# Side-chain swaps in a nanobody against a peptidyl-prolyl isomerase

Our target is a peptidyl-prolyl cis-trans isomerase from the Patescibacteria group.

Target sequence: MPTVTDLQITDEIIGTGAAAVAGDKVTVQYVGSLTDGTVFDASASHSADGFTFNLGKGEVIQGWDQGVAGMKEGGKRRLVIPASLAYGDRAVGNVIPANSTLIFEVELVKVQK

Starting nanobody, numbered sequentially like the target: QVQLVESGGGLVQPGGSLRLSCVDSRSISGYKLMNWYRQAPGKERELVAALFAVGITSYADSVKGRFTISRDNAKNTVYLQMRDLKPEDTAVYYCNLEDLLRDRPSPWGQGTQVTVSS

Co-folded model of the target and the binder:
Amino acid sequence: MPTVTDLQITDEIIGTGAAAVAGDKVTVQYVGSLTDGTVFDASASHSADGFTFNLGKGEVIQGWDQGVAGMKEGGKRRLVIPASLAYGDRAVGNVIPANSTLIFEVELVKVQK
Amino acid sequence: QVQLVESGGGLVQPGGSLRLSCVDSRSISGYKLMNWYRQAPGKERELVAALFAVGITSYADSVKGRFTISRDNAKNTVYLQMRDLKPEDTAVYYCNLEDLLRDRPSPWGQGTQVTVSS
């Protein structure tokens, strides 16, 4: 398989609401998977309200700070995140190998300025 | 500030069972990965069991079929049920909780000693 070296962003749905920029507090729904389709994380397994963080503040992996910026409320993106913007050379729980590319489906539910 | 407390270790005969507990005074429901590690004297710390919040589990080959990781969110507790214990399972056992998405440190507690001897 080709090695992913850069963040790849695909807008699946362009939102009609407020645009998310660095400094905003955002709430997302997401599903995270490996390139083989293994789902290792999903917002639904934690809370029906989604996952909230401060965008652009290093609170999350770099691929998210970069990939969620510019989404509009109601939008949905597919992010293909190289290991360098995620967990790097660290294997996680014997399920996520070192140097893994991560795939996230992200829906922007709410932007708070 | 880390508030993890491991417990449930002790001295047990070969073939015996123990259930280890790991309690976080804050909450475990936000963690996406819960791990148990162990470290025997003179050896490196090794991953023994992992539980992803989505339900995926993983075990070291040396403990498959004998150990089971689980959690109880209402009690903020992660468990390691150990059965058919062997002398080579003797180690200090540590839990470790990871938030995968949030960039937060995952520090180590003092652990709980498990000793398997006749």

Every structure and every effect on binding here is a computer prediction, with nothing measured.

## Leu101→Phe

We begin in the binder's CDR3, where Leu101 nestles among the target's Tyr30, Phe51, Trp64 and Phe104 and makes a backbone hydrogen bond with its Ile61. With phenylalanine here, the variant scores far below the starting design, which remains our template. No reliable pose emerges, perhaps because the ring is too bulky for this aromatic pocket.

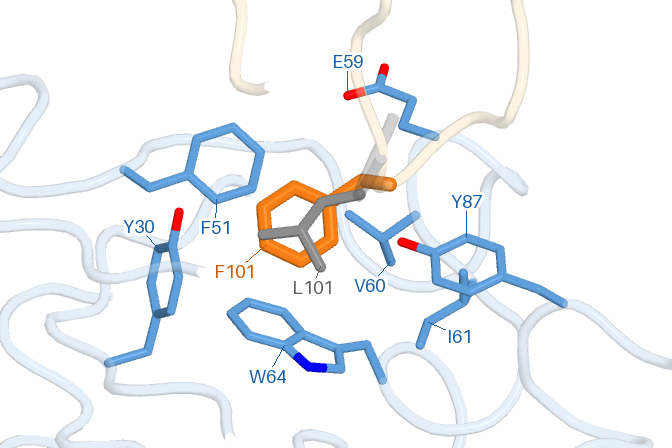
Leu101→Phe near the target's Tyr30, Phe51 and Trp64, with the old side chain gray, the new one orange and target residues blue. Dashes in these pictures mark polar contacts in a single prediction; the text counts only contacts that most of the models share.

## Ile56→Val

In CDR2, Ile56 rests against the target's Val95. The calculation disfavors trimming it to valine. That contact survives, and the binder's Val54 even gains the target's Val39 and Ala42, so the contacts offer no clear explanation. The shorter chain may simply bury less surface.

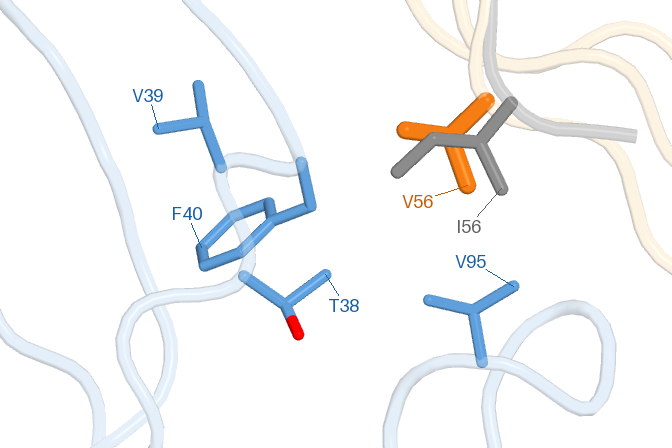
Ile56→Val beside the target's Phe40 and Val95.

## Leu33→Tyr

Leu33, in CDR1, only grazes the target's Val92 and Gly93. Tyrosine scores below the template. It lies against both residues and hydrogen-bonds to the Gly93 backbone, but the binder's Leu47, Ala50 and Phe52 each lose a contact with that loop. The ring seems to gain its place at its neighbors' expense.

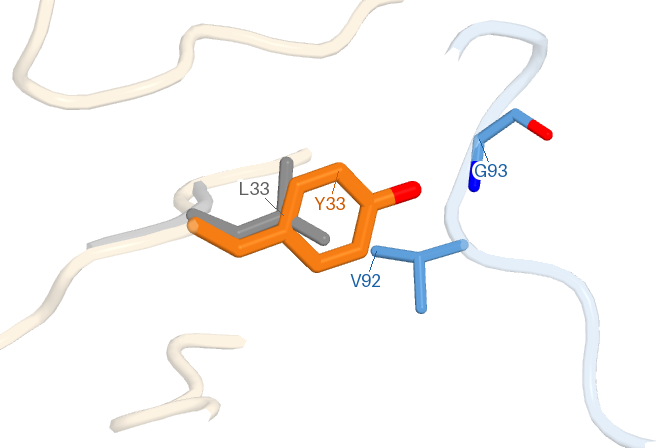
Leu33→Tyr beside the target's Val92 and Gly93.

## Leu101→Ile

Now we return to Leu101, in the target's aromatic pocket, and try its isomer. The calculation favors this variant, and it becomes the template. Isoleucine keeps leucine's contacts and adds the target's Val60. The volume is the same, so branching closer to the backbone probably gives a better fit.

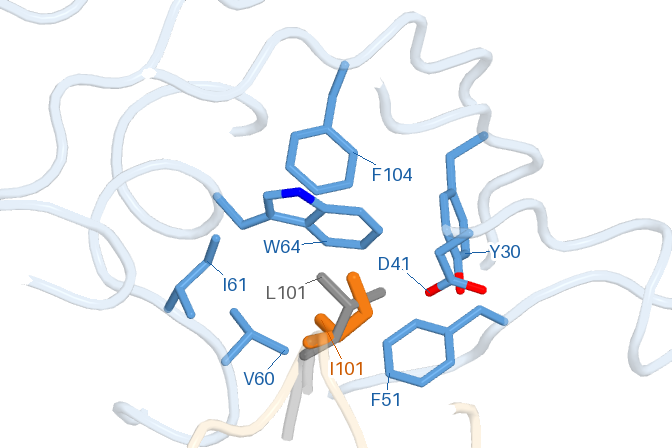
Leu101→Ile among the target's Tyr30, Phe51, Val60, Trp64 and Phe104.

## Arg102→Leu

Next door, the binder's Arg102 leans on the target's Phe51 and forms a salt bridge with its Glu59. Leucine scores about level with the template, and we keep arginine. The Phe51 contact stays while the salt bridge goes, suggesting that this charge pair contributes little.

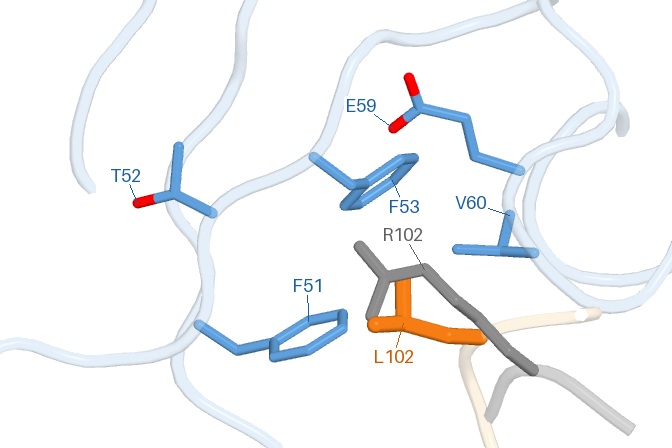
Arg102→Leu near the target's Phe51 and Glu59.

## Glu98→Pro

CDR3 has another salt bridge, from Glu98 to the target's Arg90. Putting proline here is strongly disfavored. It makes no lasting contact, and the binder's framework Leu47 loses the target's Asn94. The missing charge may be responsible, but proline also constrains the backbone, and we cannot separate the two effects.

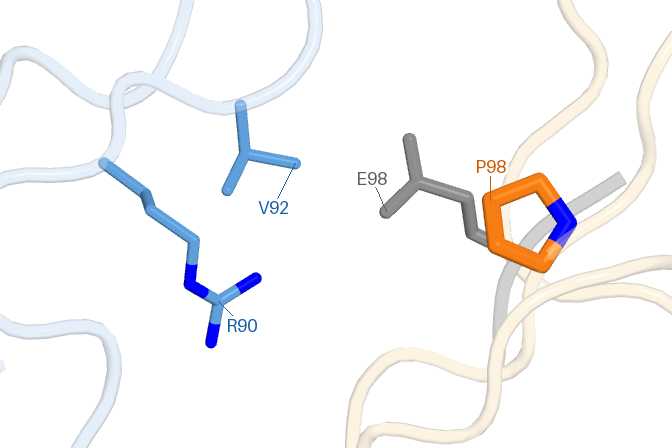
Glu98→Pro near the target's Arg90 and Val92.

## Ile56→Pro

What about proline for Ile56, the binder's contact with the target's Val95? This variant scores far below the template. Proline still touches Val95, and the binder's Ser58 gains a hydrogen bond to the target's Gly93 backbone. The contacts don't account for the drop, though strain in CDR2 might.

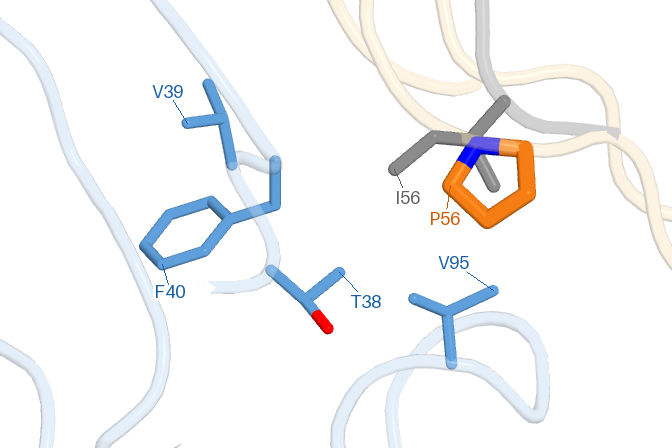
Ile56→Pro beside the target's Phe40 and Val95.

## Phe52→Tyr

Phe52, in CDR2, sits against the target's Phe40, Gly93 and Val95, and tyrosine adds just a hydroxyl. The calculation strongly disfavors it and yields no dependable pose. A polar tip may be hard to accommodate in this largely nonpolar spot.

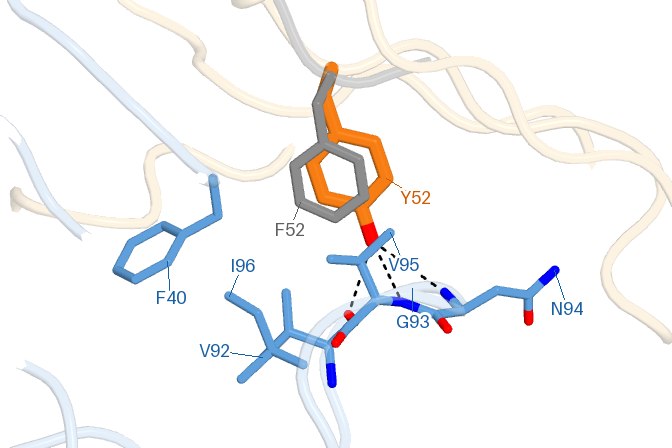
Phe52→Tyr near the target's Phe40, Gly93 and Val95.

## Tyr31→Phe/Ile101→Asn

Here we have two swaps: Tyr31 in CDR1 brushes the target's His46, while Ile101 fills the aromatic pocket. Together they score far below the template, and the binder's placement becomes uncertain. Burying a polar amide among aromatic rings is the likelier problem, although neither swap is tested alone.

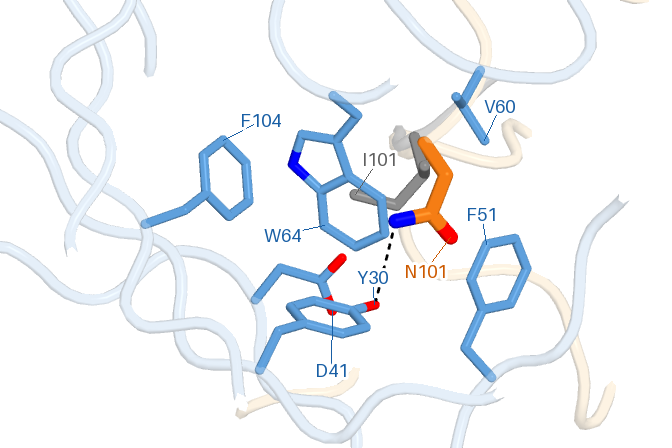
Ile101→Asn among the target's Tyr30, Phe51, Trp64 and Phe104.

## Gly30→Glu/Asp103→Lys

The binder's Gly30, in CDR1, has no stable partner, and Asp103, in CDR3, only skims the target's Ile61 in this template. The variant scores above the template, so both swaps carry forward.

Glu30 still has no steady contact. Lys103 lies along the target's Glu59 and Val60, with a backbone-to-backbone hydrogen bond to Glu59. Elsewhere, the binder's Ser29 gains a backbone hydrogen bond to the target's His46, while Arg102 loses its salt bridge. A positive charge plausibly suits the neighborhood of Glu59, but the credit belongs to the pair.

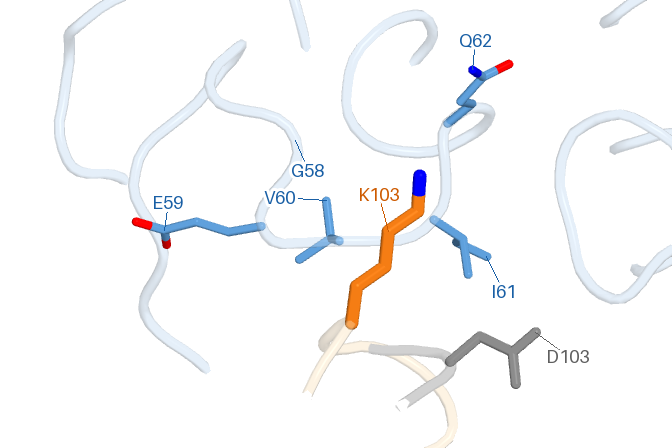
Asp103→Lys near the target's Glu59, Val60 and Ile61, with the old binder laid onto the new pose.

## Ile101→Phe

In our new template, Ile101 touches the target's Phe51, Val60, Trp64 and Phe104. Phenylalanine is heavily disfavored. The ring picks up the target's Tyr30 but loses Phe104 and the backbone bond to Ile61. It apparently cannot seat itself as the smaller aliphatic chains do.

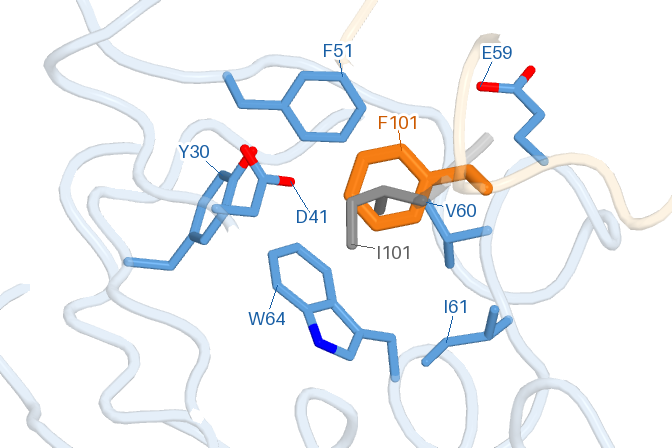
Ile101→Phe among the target's Tyr30, Phe51, Val60 and Trp64.

## Phe52→Ala/Ile101→Leu

The binder's Phe52 now contacts the target's Phe40, Val92, Gly93 and Val95, and Ile101 occupies the pocket. Swapping both scores far below the template. Alanine hardly reaches Phe40 and Val95, leucine trades Val60 for Tyr30, and the binder's Ala50 and Ile56 lose their contacts. Removing the ring probably leaves a gap, but we already saw leucine trail isoleucine, so both swaps may contribute.

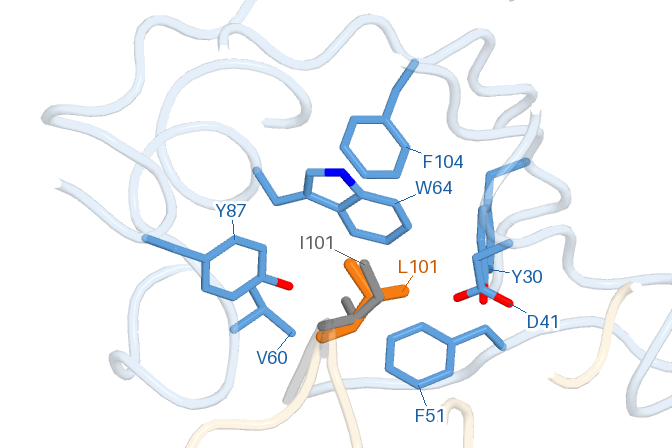
Ile101→Leu among the target's Tyr30, Phe51, Val60 and Phe104.

## Ala53→Gly/Arg102→Thr

Ala53, in CDR2, lightly touches the target's Ser45 and His46. Arg102 rests on the target's Phe51 and hydrogen-bonds to its Thr52 backbone. The calculation disfavors this pair of swaps. Glycine's contacts remain faint, and threonine loses the hydrogen bond and only grazes Phe51. Since leucine was tolerated at 102, threonine may be too short, though a looser CDR2 could also matter.

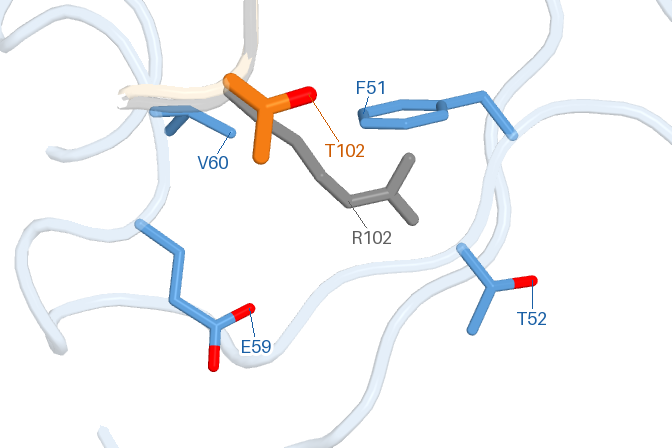
Arg102→Thr near the target's Phe51, Thr52 and Glu59.

## Ile56→Phe

This time we enlarge Ile56, still the binder's partner for the target's Val95. The result scores far below the template. Phenylalanine leaves Val95 for the target's Thr38, and the binder's Phe52 loses the target's Val92. Taken with valine and proline, this suggests that isoleucine's particular size and shape matter.

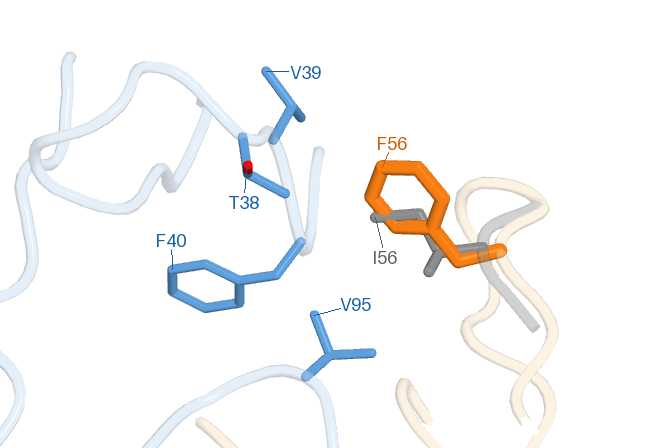
Ile56→Phe near the target's Thr38 and Val95.

## Leu100→Val

Leu100, in CDR3, lies against the target's Tyr87 and hydrogen-bonds to it through its own backbone. The calculation strongly disfavors valine. Both interactions persist, so the contacts leave this unexplained. A shorter, beta-branched residue might fill the space less well or distort the loop.

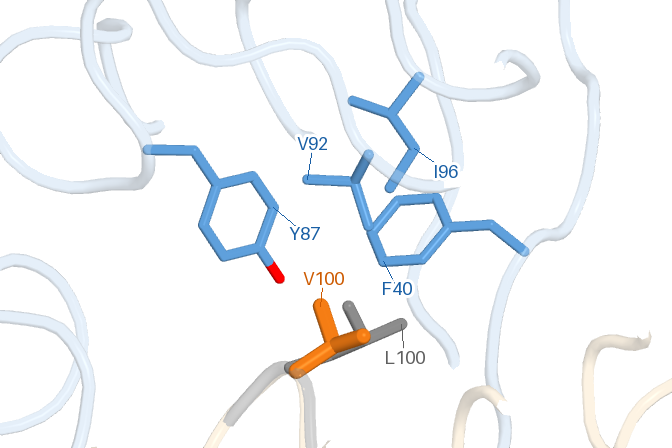
Leu100→Val near the target's Phe40, Tyr87 and Val92.

## Tyr31→Lys/Asn35→Asp

These CDR1 residues are both marginal, with Tyr31 brushing the target's His46 and Asn35 its Gly93. Their charged replacements score below the template. Lys31 stays peripheral, Asp35 makes no steady contact, and the binder's Ser29 loses its bond to His46. Other contacts come and go, leaving no clear culprit.

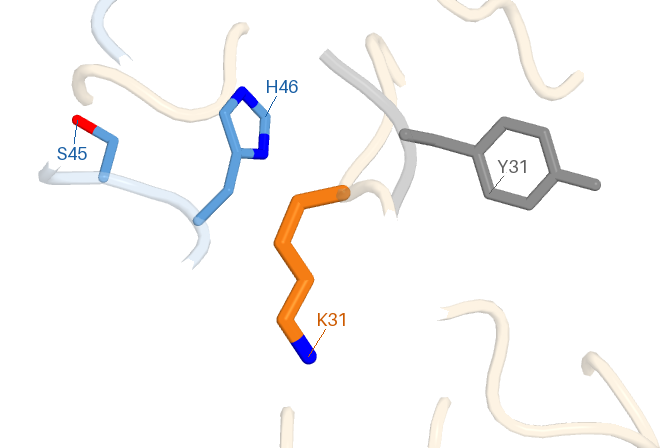
Tyr31→Lys near the target's Ser45 and His46.

## Lys32→Gly

Lys32, in CDR1, presses against the target's Asp41, His46 and Phe51. Removing its side chain is favored, and this variant becomes the template. Glycine scarcely meets Asp41 and His46, but the binder's Leu100 now reaches Asp41, and Ile101 regains the target's Tyr30. Lysine may have been crowding CDR3, although those same gains also appear in disfavored variants and cannot be the whole explanation.

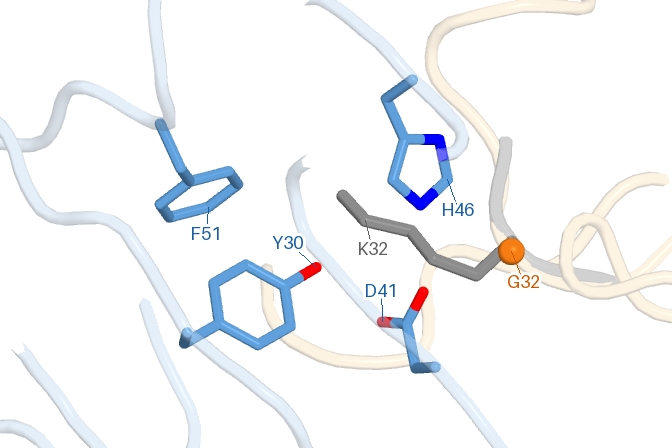
Lys32→Gly near the target's Tyr30, Asp41, His46 and Phe51.

## Tyr31→Asn/Ser58→Thr

The binder's Tyr31 still grazes the target's His46, while Ser58, in CDR2, skims the target's loop from Gly93 to Val95. This combination scores below the template. Asn31 remains marginal. Thr58 hydrogen-bonds to the Gly93 backbone and touches Asn94, but the binder's Ala50 loses Gly93. That may be a poor trade, though we cannot assign the result to either swap.

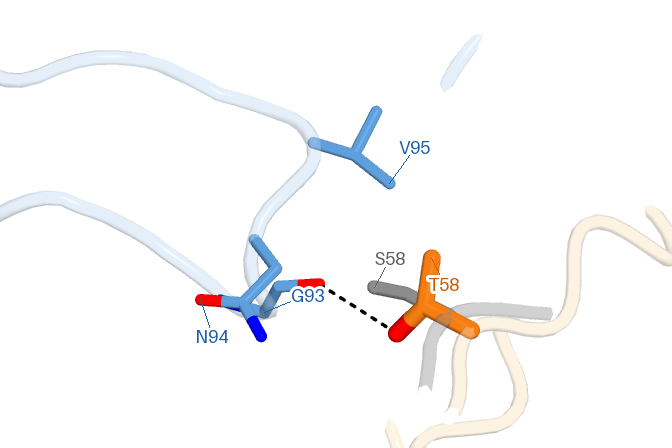
Ser58→Thr beside the target's Gly93, Asn94 and Val95.

## Phe52→Tyr

We revisit the binder's Phe52, which in this template meets the target's Phe40, Gly93 and Val95. Tyrosine is disfavored again, though less severely. It hydrogen-bonds to the backbone of the target's Val92, Asn94 and Val95 and touches Val95 and Ile96, but gives up Phe40 and Gly93. The new bonds apparently do not repay the lost packing and the cost of burying a hydroxyl.

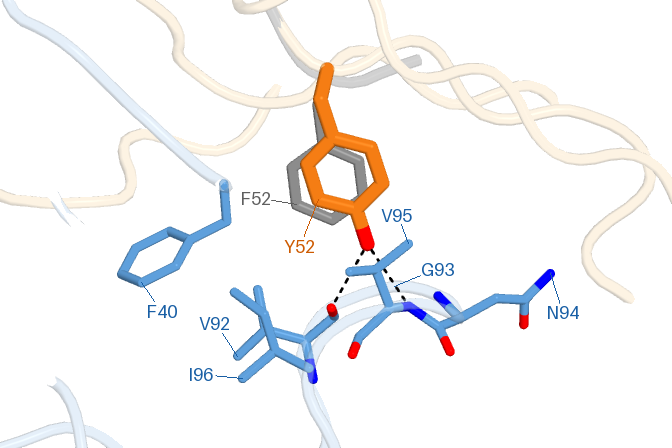
Phe52→Tyr near the target's Phe40, Val92, Asn94, Val95 and Ile96.

## The resulting design

Our best design carries Gly30→Glu/Lys32→Gly/Leu101→Ile/Asp103→Lys. It scores far above the start, with a confidently predicted interface.

Final sequence: QVQLVESGGGLVQPGGSLRLSCVDSRSISEYGLMNWYRQAPGKERELVAALFAVGITSYADSVKGRFTISRDNAKNTVYLQMRDLKPEDTAVYYCNLEDLIRKRPSPWGQGTQVTVSS

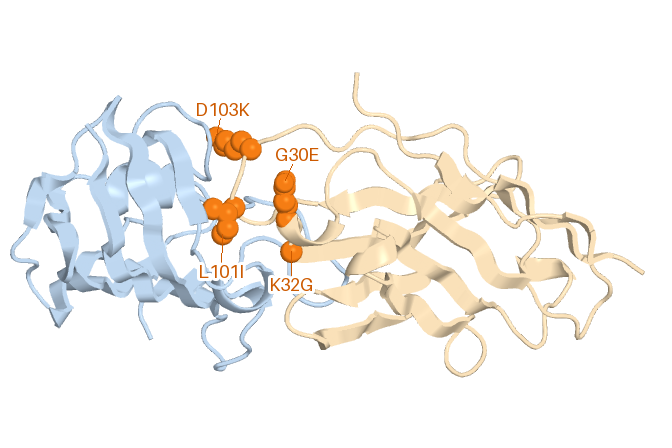
The final complex, with the target pale blue, the binder pale orange and side chains that differ from the start as orange spheres.

## What this target wants from a binder

The predictions favor a branched aliphatic residue at binder position 101, in the target's pocket of Tyr30, Phe51, Val60, Trp64 and Phe104. Isoleucine does best, phenylalanine is disfavored, and a polar residue looks risky. Around it, they favor keeping Leu100 against the target's Tyr87 and Glu98 paired with its Arg90. Position 102 accepts arginine or leucine, both of which reach the target's Phe51.

The other main patch is the target's Phe40 and its loop from Val92 to Val95. Here the predictions favor the binder's Phe52 and Ile56, with leucine over tyrosine at 33. At the edges, they favor glycine over lysine at binder position 32, and Lys103 together with Glu30.

They argue against proline at binder positions 56 and 98, valine at 56 and 100, a ring at 56, and a hydroxyl on the ring at 52. Be wary, too, of adding a hydrogen bond that displaces existing packing, because against this target such trades tend to score lower.